Redesigning a minibinder against an Acinetobacter RES domain protein

The target is a RES domain-containing protein from Acinetobacter, and the sequence used here may be just one domain of it. Its binding site spans helices and loops, mixing hydrophobic and aromatic side chains with charged ones.

Target sequence: MTYCCSNCFNDSQIKKYISNKCHDEEVSRCSFCSSNGVQLIEASLLFEYFEVLVKALDQSDDGRELKDSLQYYFSVFNNQIYDKETLVKSIFKNNLEYLNYKYIFSYSQLYDQDWESFKEEVVKKNRFFPQTPIYKDIFSKGDGSKVFFELTETLLATYGNGDILYRARISEKLLQQDDMGKPPYEIASIGRANPIGITYLYLANNQETCIAEVRPSKGEKVCIGSFKPVKQIKFLDLTQPREKATFLLFNGEDLINSLNYIALLEKFANELSLPVIPSRSHLDYIPTQFICEFFKVICGYAGVIFNSSFGMGVNIVLFNDEDVICEDVKHYQVAKITHEKKLL

Starting minibinder, 89 residues: MSDKKVRLLALDNGDSVYLKVIPSQDSNGKKLKYDKTARIDKDTTSEEIEEILEEIEEFLEENLGDDPDFDLDETMEQVKEKLEEILNQ

A model of the two together, with the target as the first chain:
Amino acid sequence: MTYCCSNCFNDSQIKKYISNKCHDEEVSRCSFCSSNGVQLIEASLLFEYFEVLVKALDQSDDGRELKDSLQYYFSVFNNQIYDKETLVKSIFKNNLEYLNYKYIFSYSQLYDQDWESFKEEVVKKNRFFPQTPIYKDIFSKGDGSKVFFELTETLLATYGNGDILYRARISEKLLQQDDMGKPPYEIASIGRANPIGITYLYLANNQETCIAEVRPSKGEKVCIGSFKPVKQIKFLDLTQPREKATFLLFNGEDLINSLNYIALLEKFANELSLPVIPSRSHLDYIPTQFICEFFKVICGYAGVIFNSSFGMGVNIVLFNDEDVICEDVKHYQVAKITHEKKLL
Amino acid sequence: MSDKKVRLLALDNGDSVYLKVIPSQDSNGKKLKYDKTARIDKDTTSEEIEEILEEIEEFLEENLGDDPDFDLDETMEQVKEKLEEILNQ
């Protein structure tokens, strides 16, 4: 009998199953991920979930071993798992024939070319009426748009009561709650998510991140607003798309398509999180601005969550600042700035 | 397990639930790559539920109907029971 816990896996459906199955079990330590105070499940009870994933792959001598394919395509295991080989063997203990093969996803290659072509098009060719396959298939409600939308739904994070979001502004004035919202459209800076003339509210999940994003100098005064949701609001969480998505909802061709679309979402998430090169910053934002407007208008999401390039936290772009209220503003002066450097 | 021809999974994705109907093999004993998946949410009508059940039954008949060890009526009863659990959440 080999036991694992919910923390061994990234997939939300697997986590929910484990939590429901182990509701009344005593807590212990997991030998696979070293989590303490967790409930344990017999690993073989998870087979049906992993079988769904493996069926999306083709058997091929050019592929990866089962444990590596599951991680590579689905990011299903926590990166702290001690021994994936033993865990996979335990999950598949009554179906060990699956371990006799290597696996490959045979349909993945087209998206790389399509992403680069889409970026080139919206940057310097056709911004408002693109003609690339990605636009036609996904963004103009083509054949792939349903699966793409359902995949993004698996990435929704809900913020509500108890959540606090932060915004920093550099100001010599002691700004108040009414001053901490998004700027008027006439003077709003172009951002990663917003084009000129359209304003979004940029927030972070902690104070350190929002301060880092505005890049204050020593001695500058910084106002930090604390924002709370006025209702439950749903953000598209792009911080780790492959890890946070669940592919278990899809079948057949939809599952195949979802693996291509998650790769597209990873490229988009990386674009949102990259530091901007100053000489090209406005051009670099055009593709991310396009896709953020798609999520706002077509998908109807309240905003997007993405990794900060300056810290351990996340940035949150809120499309409509009526969804939050600034409850408090604290005023600081930057006393010290510290830089980490890494030899190249 | 070898004693079930069809597995049922209910996957809760917040605003919707996905019911997967997963045969382990087709009528020739070949492993099936696909399953039948239905999305159910608060807006799903009784007519749509009937269509889902008809599509699941057709899918199972097409893939397992020739298997002498497969009981379609029993399996559809299990599907209906699982669907009622989903609708009562």
């Amino acid at each position: 009998m080999t036991y694992c816990c919910s923390n061994c896996f990234n997939d939300s459906q697997i986590k929910k199953y484990i939590s429901n199955k182990c509701h009344d079990e005593e807590v212990s330590r997991c030998s696979f991920c070293s989590s303490n105070g967790v409930q344990l499940i017999e690993a073989s009870l998870l087979f049906e979930y992993f079988e769904v994933l493996v069926k999306a792959l083709d058997q091929s001598d050019d592929g990866r071993e089962l444990k590596d394919s599951l991680q590579y395509y689905f990011s299903v295991f926590n990166n702290q798992i001690y021994d994936k080989e033993t865990l996979v063997k335990s999950i598949f203990k009554n179906n060990l024939e699956y371990l006799n093969y290597k696996y490959i996803f045979s349909y993945s290659q087209l998206y790389d070319q399509d992403w680069e072509s889409f970026k080139e098009e919206v940057v310097k060719k056709n911004r408002f009426f693109p003609q690339t396959p990605i636009y036609k298939d996904i963004f103009s409600k083509g054949d792939g748009s349903k699966v793409f939308f359902e995949l993004t739904e698996t990435l929704l994070a809900t913020y509500g009561n108890g959540d606090i979001l932060y915004r920093a502004r550099i100001s010599e004035k002691l700004l108040q709650q009414d001053d901490m919202g998004k700027p008027p459209y006439e003077i709003a800076s172009i951002g990663r998510a917003n084009p000129i003339g359209i304003t979004y509210l940029y927030l972070a999940n902690n104070q350190e991140t929002c301060i880092a994003e505005v890049r204050p100098s020593k001695g500058e005064k910084v106002c930090i607003g604390s924002f709370k949701p006025v209702k439950q609001i749903k953000f598209l969480d792009l911080t780790q798309p492959r890890e946070k998505a669940t592919f278990l909802l899809f079948n057949g061709e939809d599952l195949i398509n979802s693996l291509n679309y998650i790769a597209l979402l990873e490229k988009f998430a990386n674009e949102l999180s990259l530091p901007v090169i100053p000489s090209r910053s406005h051009l670099d934002y055009i593709p991310t601005q396009f896709i953020c407007e798609f999520f706002k208008v077509i998908c109807g999401y309240a905003g997007v969550i993405f990794n900060s390039s300056f810290g351990m936290g996340v940035n949150i772009v809120l499309f409509n600042d009526e969804d939050v209220i600034c409850e408090d503003v604290k005023h600081y002066q930057v006393a010290k700035i510290t830089h980490e450097k890494k030899l190249l | 397990m070898s004693d079930k021809k069809v597995r049922l999974l209910a996957l809760d994705n917040g605003d919707s639930v996905y019911l997967k109907v997963i045969p382990s093999q087709d009528s020739n004993g070949k492993k099936l790559k696909y399953d039948k998946t239905a999305r159910i949410d608060k807006d799903t009508t009784s007519e749509e539920i009937e269509e889902i059940l008809e599509e699941i039954e057709e899918f199972l008949e097409e893939n397992l109907g020739d298997d002498p060890d497969f009981d379609l009526d029993e399996t559809m009863e299990q599907v209906k029971e699982k669907l009622e659990e989903i609708l009562n959440q």

On the target, a helical stretch carrying Glu48, Tyr49, Val52 and Lys55 meets the binder, as does the loop from Leu248 to Gly252. The binder makes its contacts through three strands and neighboring loops. All structures and outcomes here are computed predictions, not laboratory measurements. Mutations are always in the binder, and each variant is built from and compared with the working design, the best one so far.

1. Q: I'm tempted to drop Gln25→Lys + Lys31→Ile. Would that mean missing a better predicted binder? A: Yes, keep it; it is predicted to bind better. Binder Lys31 forms a salt bridge with target Glu97 and a hydrogen bond with target Tyr98. Isoleucine instead rests against target Lys55 and Tyr98, while the new Lys25, at a loop position with no stable contact before, takes over the salt bridge. The pair plausibly adds hydrophobic contact without giving up charge pairing. Both mutations enter the working design.

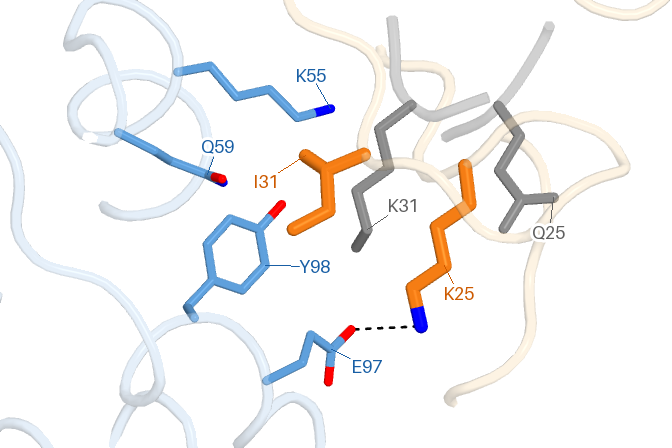
Lys31→Ile and Gln25→Lys, with old side chains in gray, new ones in orange, and target Lys55, Gln59, Glu97 and Tyr98 in blue. Throughout, dashed lines are the polar contacts of just the one model drawn; the text goes by what most predictions agree on, which may be fewer bonds.

2. Q: Is predicted binding diminished in the Lys20→Ala + Ser27→Lys + Ile49→Glu variant? A: Yes, sharply, and no reliable bound arrangement emerges. Binder Lys20, on the second strand, lies against target Val52 and hydrogen-bonds to the backbone of target Leu248 and Phe250. Alanine has neither its reach nor its amine. Binder Ser27 and Ile49 have no lasting target contacts, so the lysine is the obvious suspect, although a new charge at position 49 in the first helix could also disturb the fold.

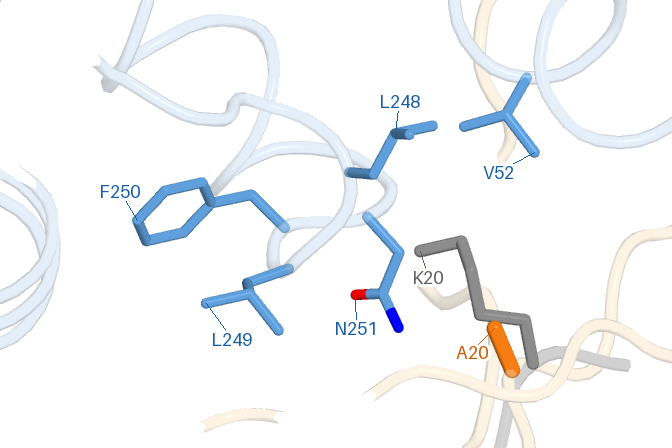
Lys20→Ala, shown with target Val52 and the target loop from Leu248 to Asn251.

3. Q: Does Asp12→Leu + Asp35→Pro raise, lower or preserve predicted binding? A: It raises it. Binder residue 12, on the first strand, bonds to target Gln13 and Lys16 through its backbone, so leucine keeps those hydrogen bonds. In the binder's loop, Pro35 only grazes target Asn251 and loses the aspartate's hydrogen bond to the backbone of target Gly252. Elsewhere, binder Lys20 trades target Val52 for Leu249, and the backbone of binder Ser24 bonds to target Lys55. These mixed changes do not clearly explain the gain. Both mutations are carried forward.

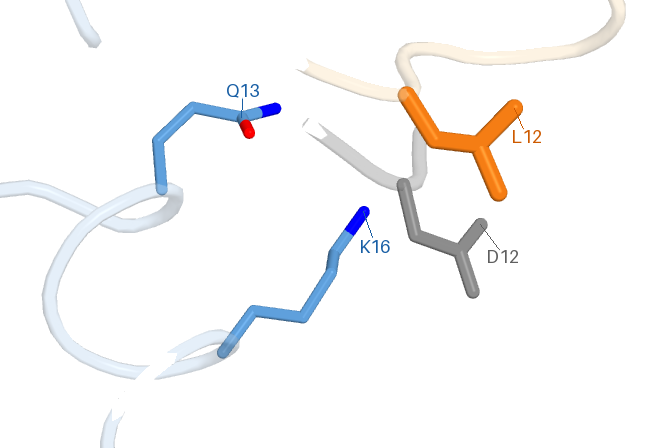
Asp12→Leu, shown with target Gln13 and Lys16.

4. Q: Does Gly14→Leu + Ser24→Ala + Lys33→Trp sacrifice predicted binding strength? A: Yes, a great deal. All three sit in binder loops. Lys33 gives up its salt bridge with target Asp58, and in this setting tryptophan only brushes target Lys55. Binder Leu14 hardly reaches target Glu153 and Leu156, while binder Ala24 keeps its backbone hydrogen bond. Replacing a flexible glycine may strain its loop, but no single mutation can be blamed.

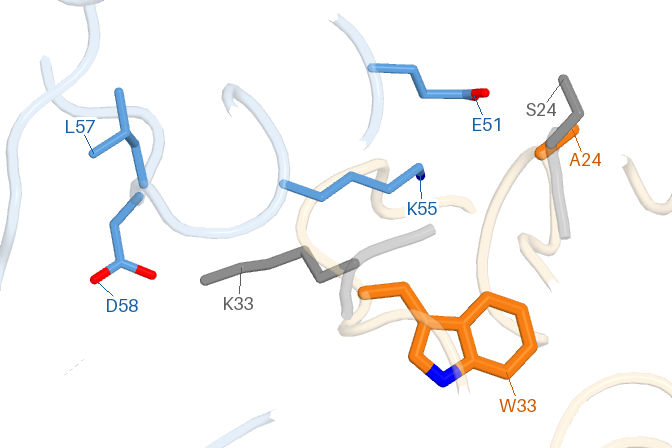
Lys33→Trp and Ser24→Ala, shown with target Glu51, Lys55, Leu57 and Asp58.

5. Q: Would skipping Arg7→Val + Thr37→Val + Arg39→Pro mean missing a better predicted binder? A: No, drop it; predicted binding declines steeply, and the binder's placement becomes uncertain. Binder Arg7 lies along target Phe47, Glu48 and Glu51, pairing its charge with Glu51. On the binder's third strand, Thr37 hydrogen-bonds to target Asn251 and Arg39 pairs with target Glu150. The new side chains can make none of these polar interactions, and proline may also distort the strand.

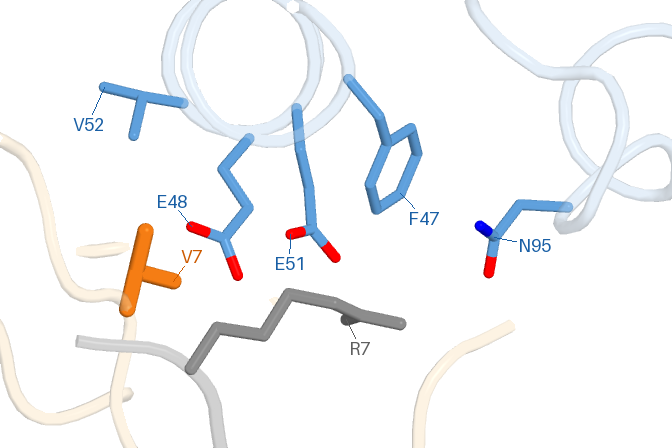
Arg7→Val, shown with target Phe47, Glu48, Glu51, Val52 and Asn95.

6. Q: Is modelled binding diminished by Ile22→Arg + Pro23→Glu? A: Yes, severely, with no trustworthy model of the complex. On the binder's second strand, Ile22 nestles against target Glu51, Val52 and Lys55, and the backbone of binder Pro23 bonds to that lysine. A long, charged arginine probably fits poorly beside the valine, and losing proline may loosen the backbone.

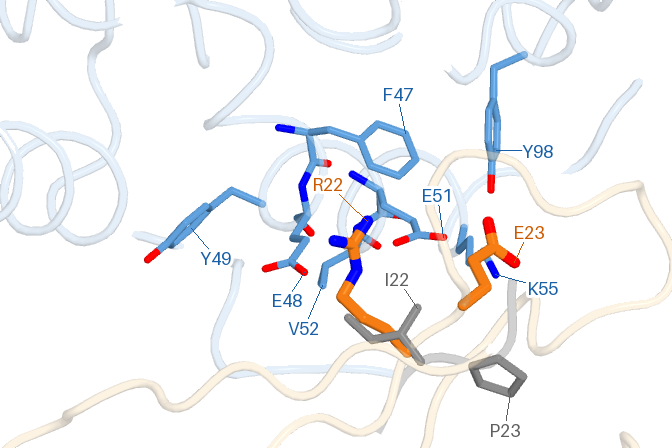
Ile22→Arg and Pro23→Glu laid onto the earlier design's pose, with target residues including Glu51, Val52 and Lys55.

7. Q: Does Leu8→His + Leu9→His raise, lower or preserve expected binding? A: It lowers it greatly, and the binder cannot be placed with confidence. Binder Leu8 only skims target Glu48, but its first-strand neighbor Leu9 sits against target Glu48 and Tyr49. Polar histidine is probably a poor substitute there, though either change might also unsettle the strand.

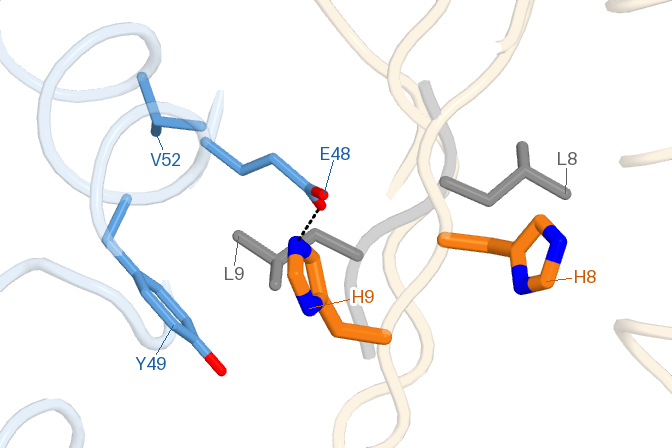
Leu9→His and Leu8→His, shown with target Glu48, Tyr49 and Val52.

8. Q: Does Asp3→Glu + Leu11→Phe + Leu32→Lys sacrifice computed binding strength? A: Yes, heavily, and the binder shifts on the target. Binder Leu11, on the first strand, fits among target Gln13, Tyr49, Leu248 and Leu249. Phenylalanine loses the tyrosine contact, perhaps because its rigid ring needs more room. In the binder's loop, position 32 loses its backbone hydrogen bond to target Lys55, as does binder Ser24. Binder position 3 has no stable contact either way.

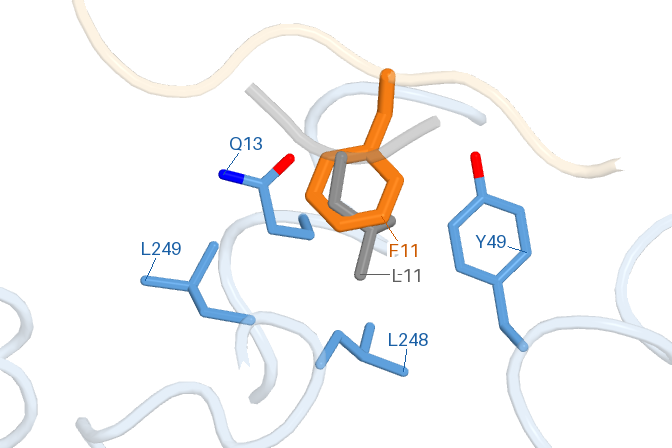
Leu11→Phe, shown with target Gln13, Tyr49, Leu248 and Leu249.

9. Q: Suppose I leave out Leu9→Val + Leu12→Trp. Would I miss a better predicted binder? A: No; predicted binding falls sharply, and no dependable pose remains. Valine is still hydrophobic but may be too short to cover target Glu48 and Tyr49 as leucine does. Binder position 12 uses its backbone to bond with target Gln13 and Lys16, which points suspicion toward position 9, although tryptophan's bulk cannot be ruled out.

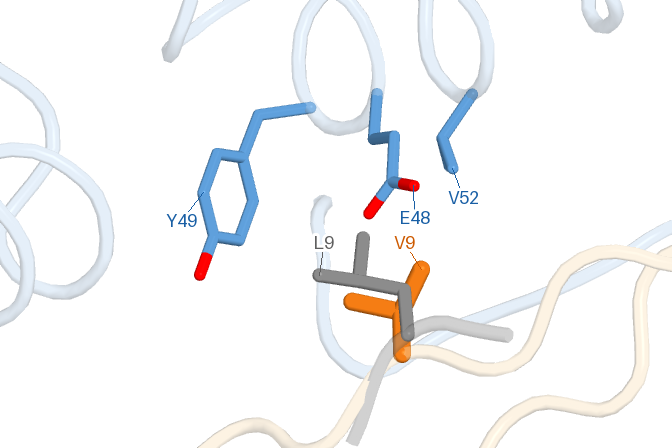
Leu9→Val, shown with target Glu48, Tyr49 and Val52.

10. Q: Is predicted binding diminished in the Leu32→Ala + Lys33→Trp + Pro35→Phe variant? A: No, it is enhanced. Binder Trp33 exchanges the salt bridge with target Asp58 for broad contact with target Lys55, Gln59, Tyr98, Tyr101 and Tyr103. Binder Phe35 settles against target Val52, Lys55 and Asn251, where proline made only glancing contact, and binder Ala32 keeps the backbone bond to target Lys55. The same tryptophan hardly engages in variant 4, suggesting that its fit depends on the surrounding residues. All three mutations join the working design.

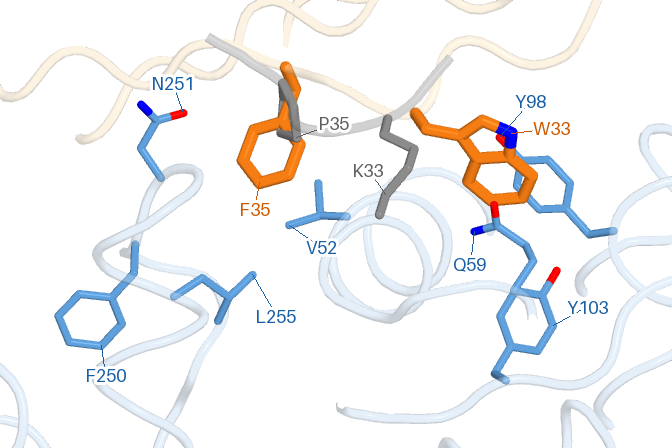
Lys33→Trp and Pro35→Phe, with target residues including Val52, Gln59, Tyr98, Tyr103 and Asn251.

11. Q: Does Phe35→Lys + Thr37→Val raise, lower or preserve modelled binding? A: It lowers it by a wide margin. Binder Lys35 hydrogen-bonds to target Asn251 but loses the ring's contact with target Val52 and Lys55. Binder Val37 still touches that asparagine, though its backbone bond to it is gone, and binder Trp33 slips off target Tyr101. The new polar contacts apparently cannot make up for the lost packing.

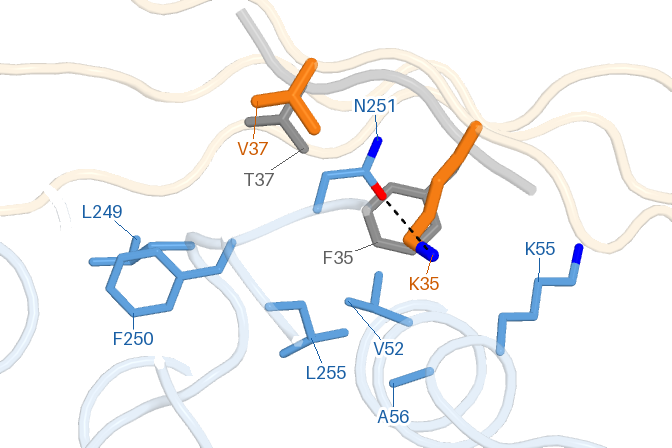
Phe35→Lys and Thr37→Val, with target residues including Val52, Lys55 and Asn251.

12. Q: Does Met1→Tyr + Leu9→Glu sacrifice predicted binding strength? A: Yes, the loss is large. Binder position 1 makes no steady contact before or after. Binder Glu9 scarcely meets target Tyr49 and no longer touches target Glu48, whose like charge may repel it. The binder shifts, and its Arg7 stops packing against target Phe47 and Glu48 while switching its salt bridge from target Glu51 to Glu48.

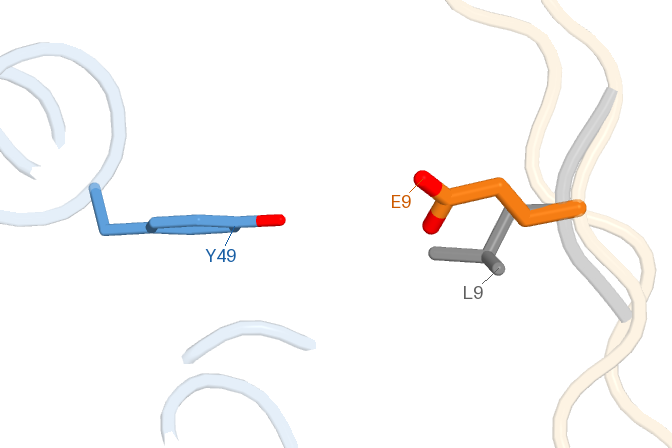
Leu9→Glu and target Tyr49, with the earlier binder laid onto the variant's pose.

13. Q: Would dropping Leu12→Asn + Lys20→Met + Trp33→Tyr cost me a better predicted binder? A: No, drop it; predicted binding is far weaker. Binder Asn12 keeps its backbone bonds, but methionine cannot donate lysine's hydrogen bonds and only grazes target Leu248. The pose changes, and binder Tyr33 leaves the target's tyrosine cluster for a faint contact with target Asn251. Either lost anchor could account for the decline.

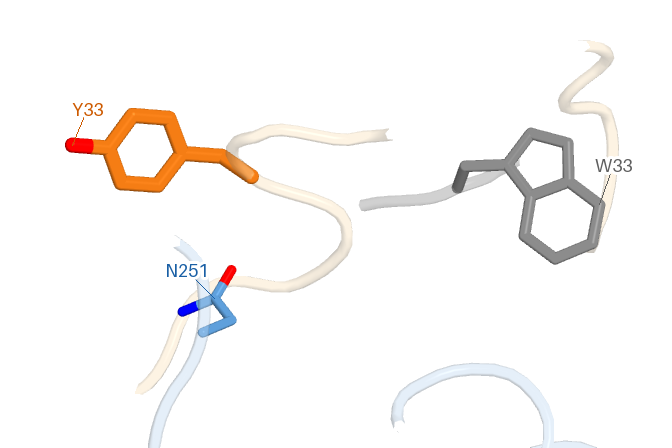
Trp33→Tyr and target Asn251, with the earlier binder laid onto the variant's pose.

14. Q: Is expected binding diminished by Leu12→Tyr + Trp33→His? A: No, it stays about the same. Binder Tyr12 retains the backbone bonds to target Gln13 and Lys16. Histidine covers less surface than tryptophan, touching target Gln59 and Tyr103, but adds hydrogen bonds to that glutamine and to the backbone of target Val54 and Leu57. Polar bonding seems to offset the reduced packing. The working design keeps Leu12 and Trp33.

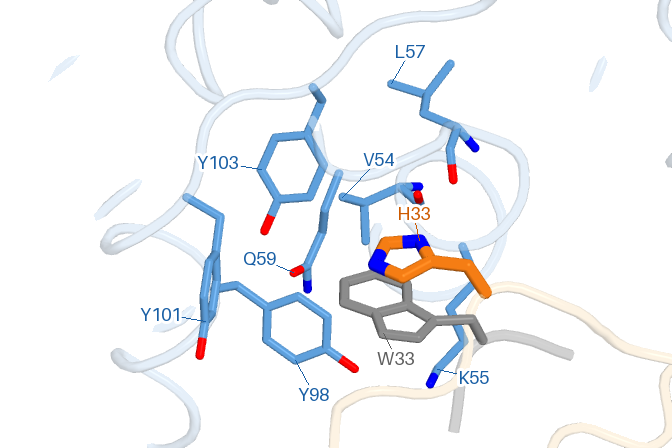
Trp33→His, with target residues including Val54, Leu57, Gln59 and Tyr103.

15. Q: Does Leu11→Asn + Lys20→Tyr + Lys36→Leu raise, lower or preserve computed binding? A: It lowers it. Binder Asn11 trades hydrophobic packing against target Tyr49, Leu248 and Leu249 for contact with target Gln13 and hydrogen bonds to target Tyr49 and the Leu248 backbone. Binder Tyr20 still bonds to the target loop's backbone, and binder position 36 loses only a light touch on target Asn251. Putting a polar amide in a greasy patch is a plausible cost, though it is not tested alone.

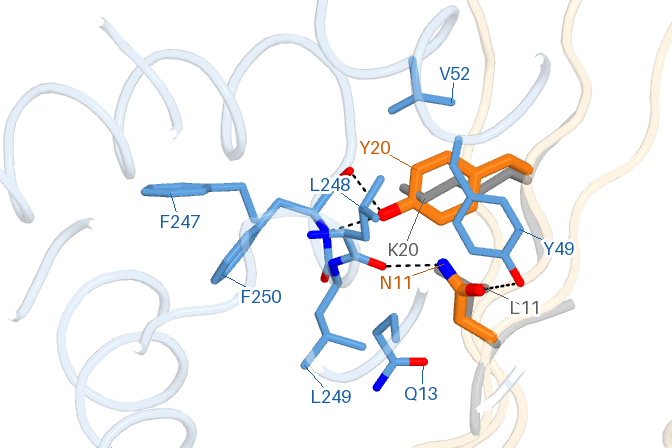
Lys20→Tyr and Leu11→Asn, with target residues including Gln13, Tyr49, Val52, Leu248 and Leu249.

16. Q: Does Lys20→Tyr + Trp33→Leu + Tyr34→Glu sacrifice modelled binding strength? A: Yes, severely. Binder Tyr20 again bonds to the target loop's backbone, but binder Leu33 merely brushes target Lys55 and Leu57, leaving the tyrosine cluster behind. Binder position 34 loses its slight contact with target Lys55, and binder Leu11 lets go of target Leu249. Leucine at 33 offers neither tryptophan's broad face nor histidine's hydrogen bonds, which probably contributes.

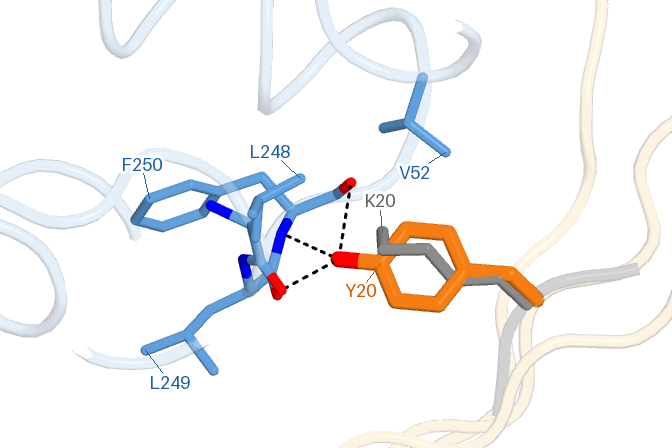
Lys20→Tyr, shown with target Val52, Leu248, Leu249 and Phe250.

The best design overall is variant 10, which differs from the start by Asp12→Leu + Gln25→Lys + Lys31→Ile + Leu32→Ala + Lys33→Trp + Asp35→Phe. It is predicted to bind far better than the starting minibinder, and its interface is modelled with confidence.

Final sequence: MSDKKVRLLALLNGDSVYLKVIPSKDSNGKIAWYFKTARIDKDTTSEEIEEILEEIEEFLEENLGDDPDFDLDETMEQVKEKLEEILNQ

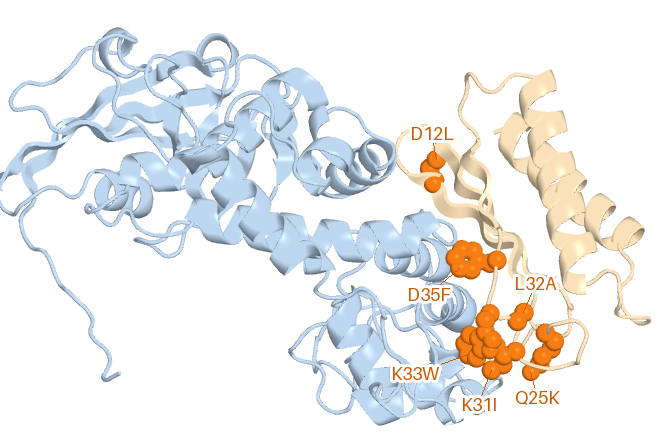
The whole final complex, with the target in pale blue, the binder in pale orange, and side chains that differ from the start as orange spheres.

What does this target want from a binder? Every variant combines mutations, so preferences at single positions are inferences. On the binder's strands, the predictions favor aliphatic side chains at Leu9, Leu11 and Ile22, covering target Tyr49, Val52, Leu248 and Leu249, with binder Arg7 facing the target helix's glutamates. Binder position 20 suits a long hydrogen-bond donor that reaches the backbone of target Leu248 and Phe250. Lysine does this, and so does tyrosine, though only in variants predicted to be weaker. Binder Thr37 and Arg39 add contacts with target Asn251 and Glu150, while binder position 12 works through its backbone.

In the binder's long loop, the predictions favor Lys25 opposite target Glu97, Ile31 against target Tyr98, and Phe35 over target Val52 and Lys55. Alongside binder Ala32 and Phe35, position 33 suits tryptophan spread across the target's tyrosines, or histidine making hydrogen bonds nearby. The predictions argue against shortening binder Leu9, putting polar or charged residues at binder positions 9, 11, 22 or 35, enlarging position 11, removing the donor at 20, or using leucine or tyrosine at 33.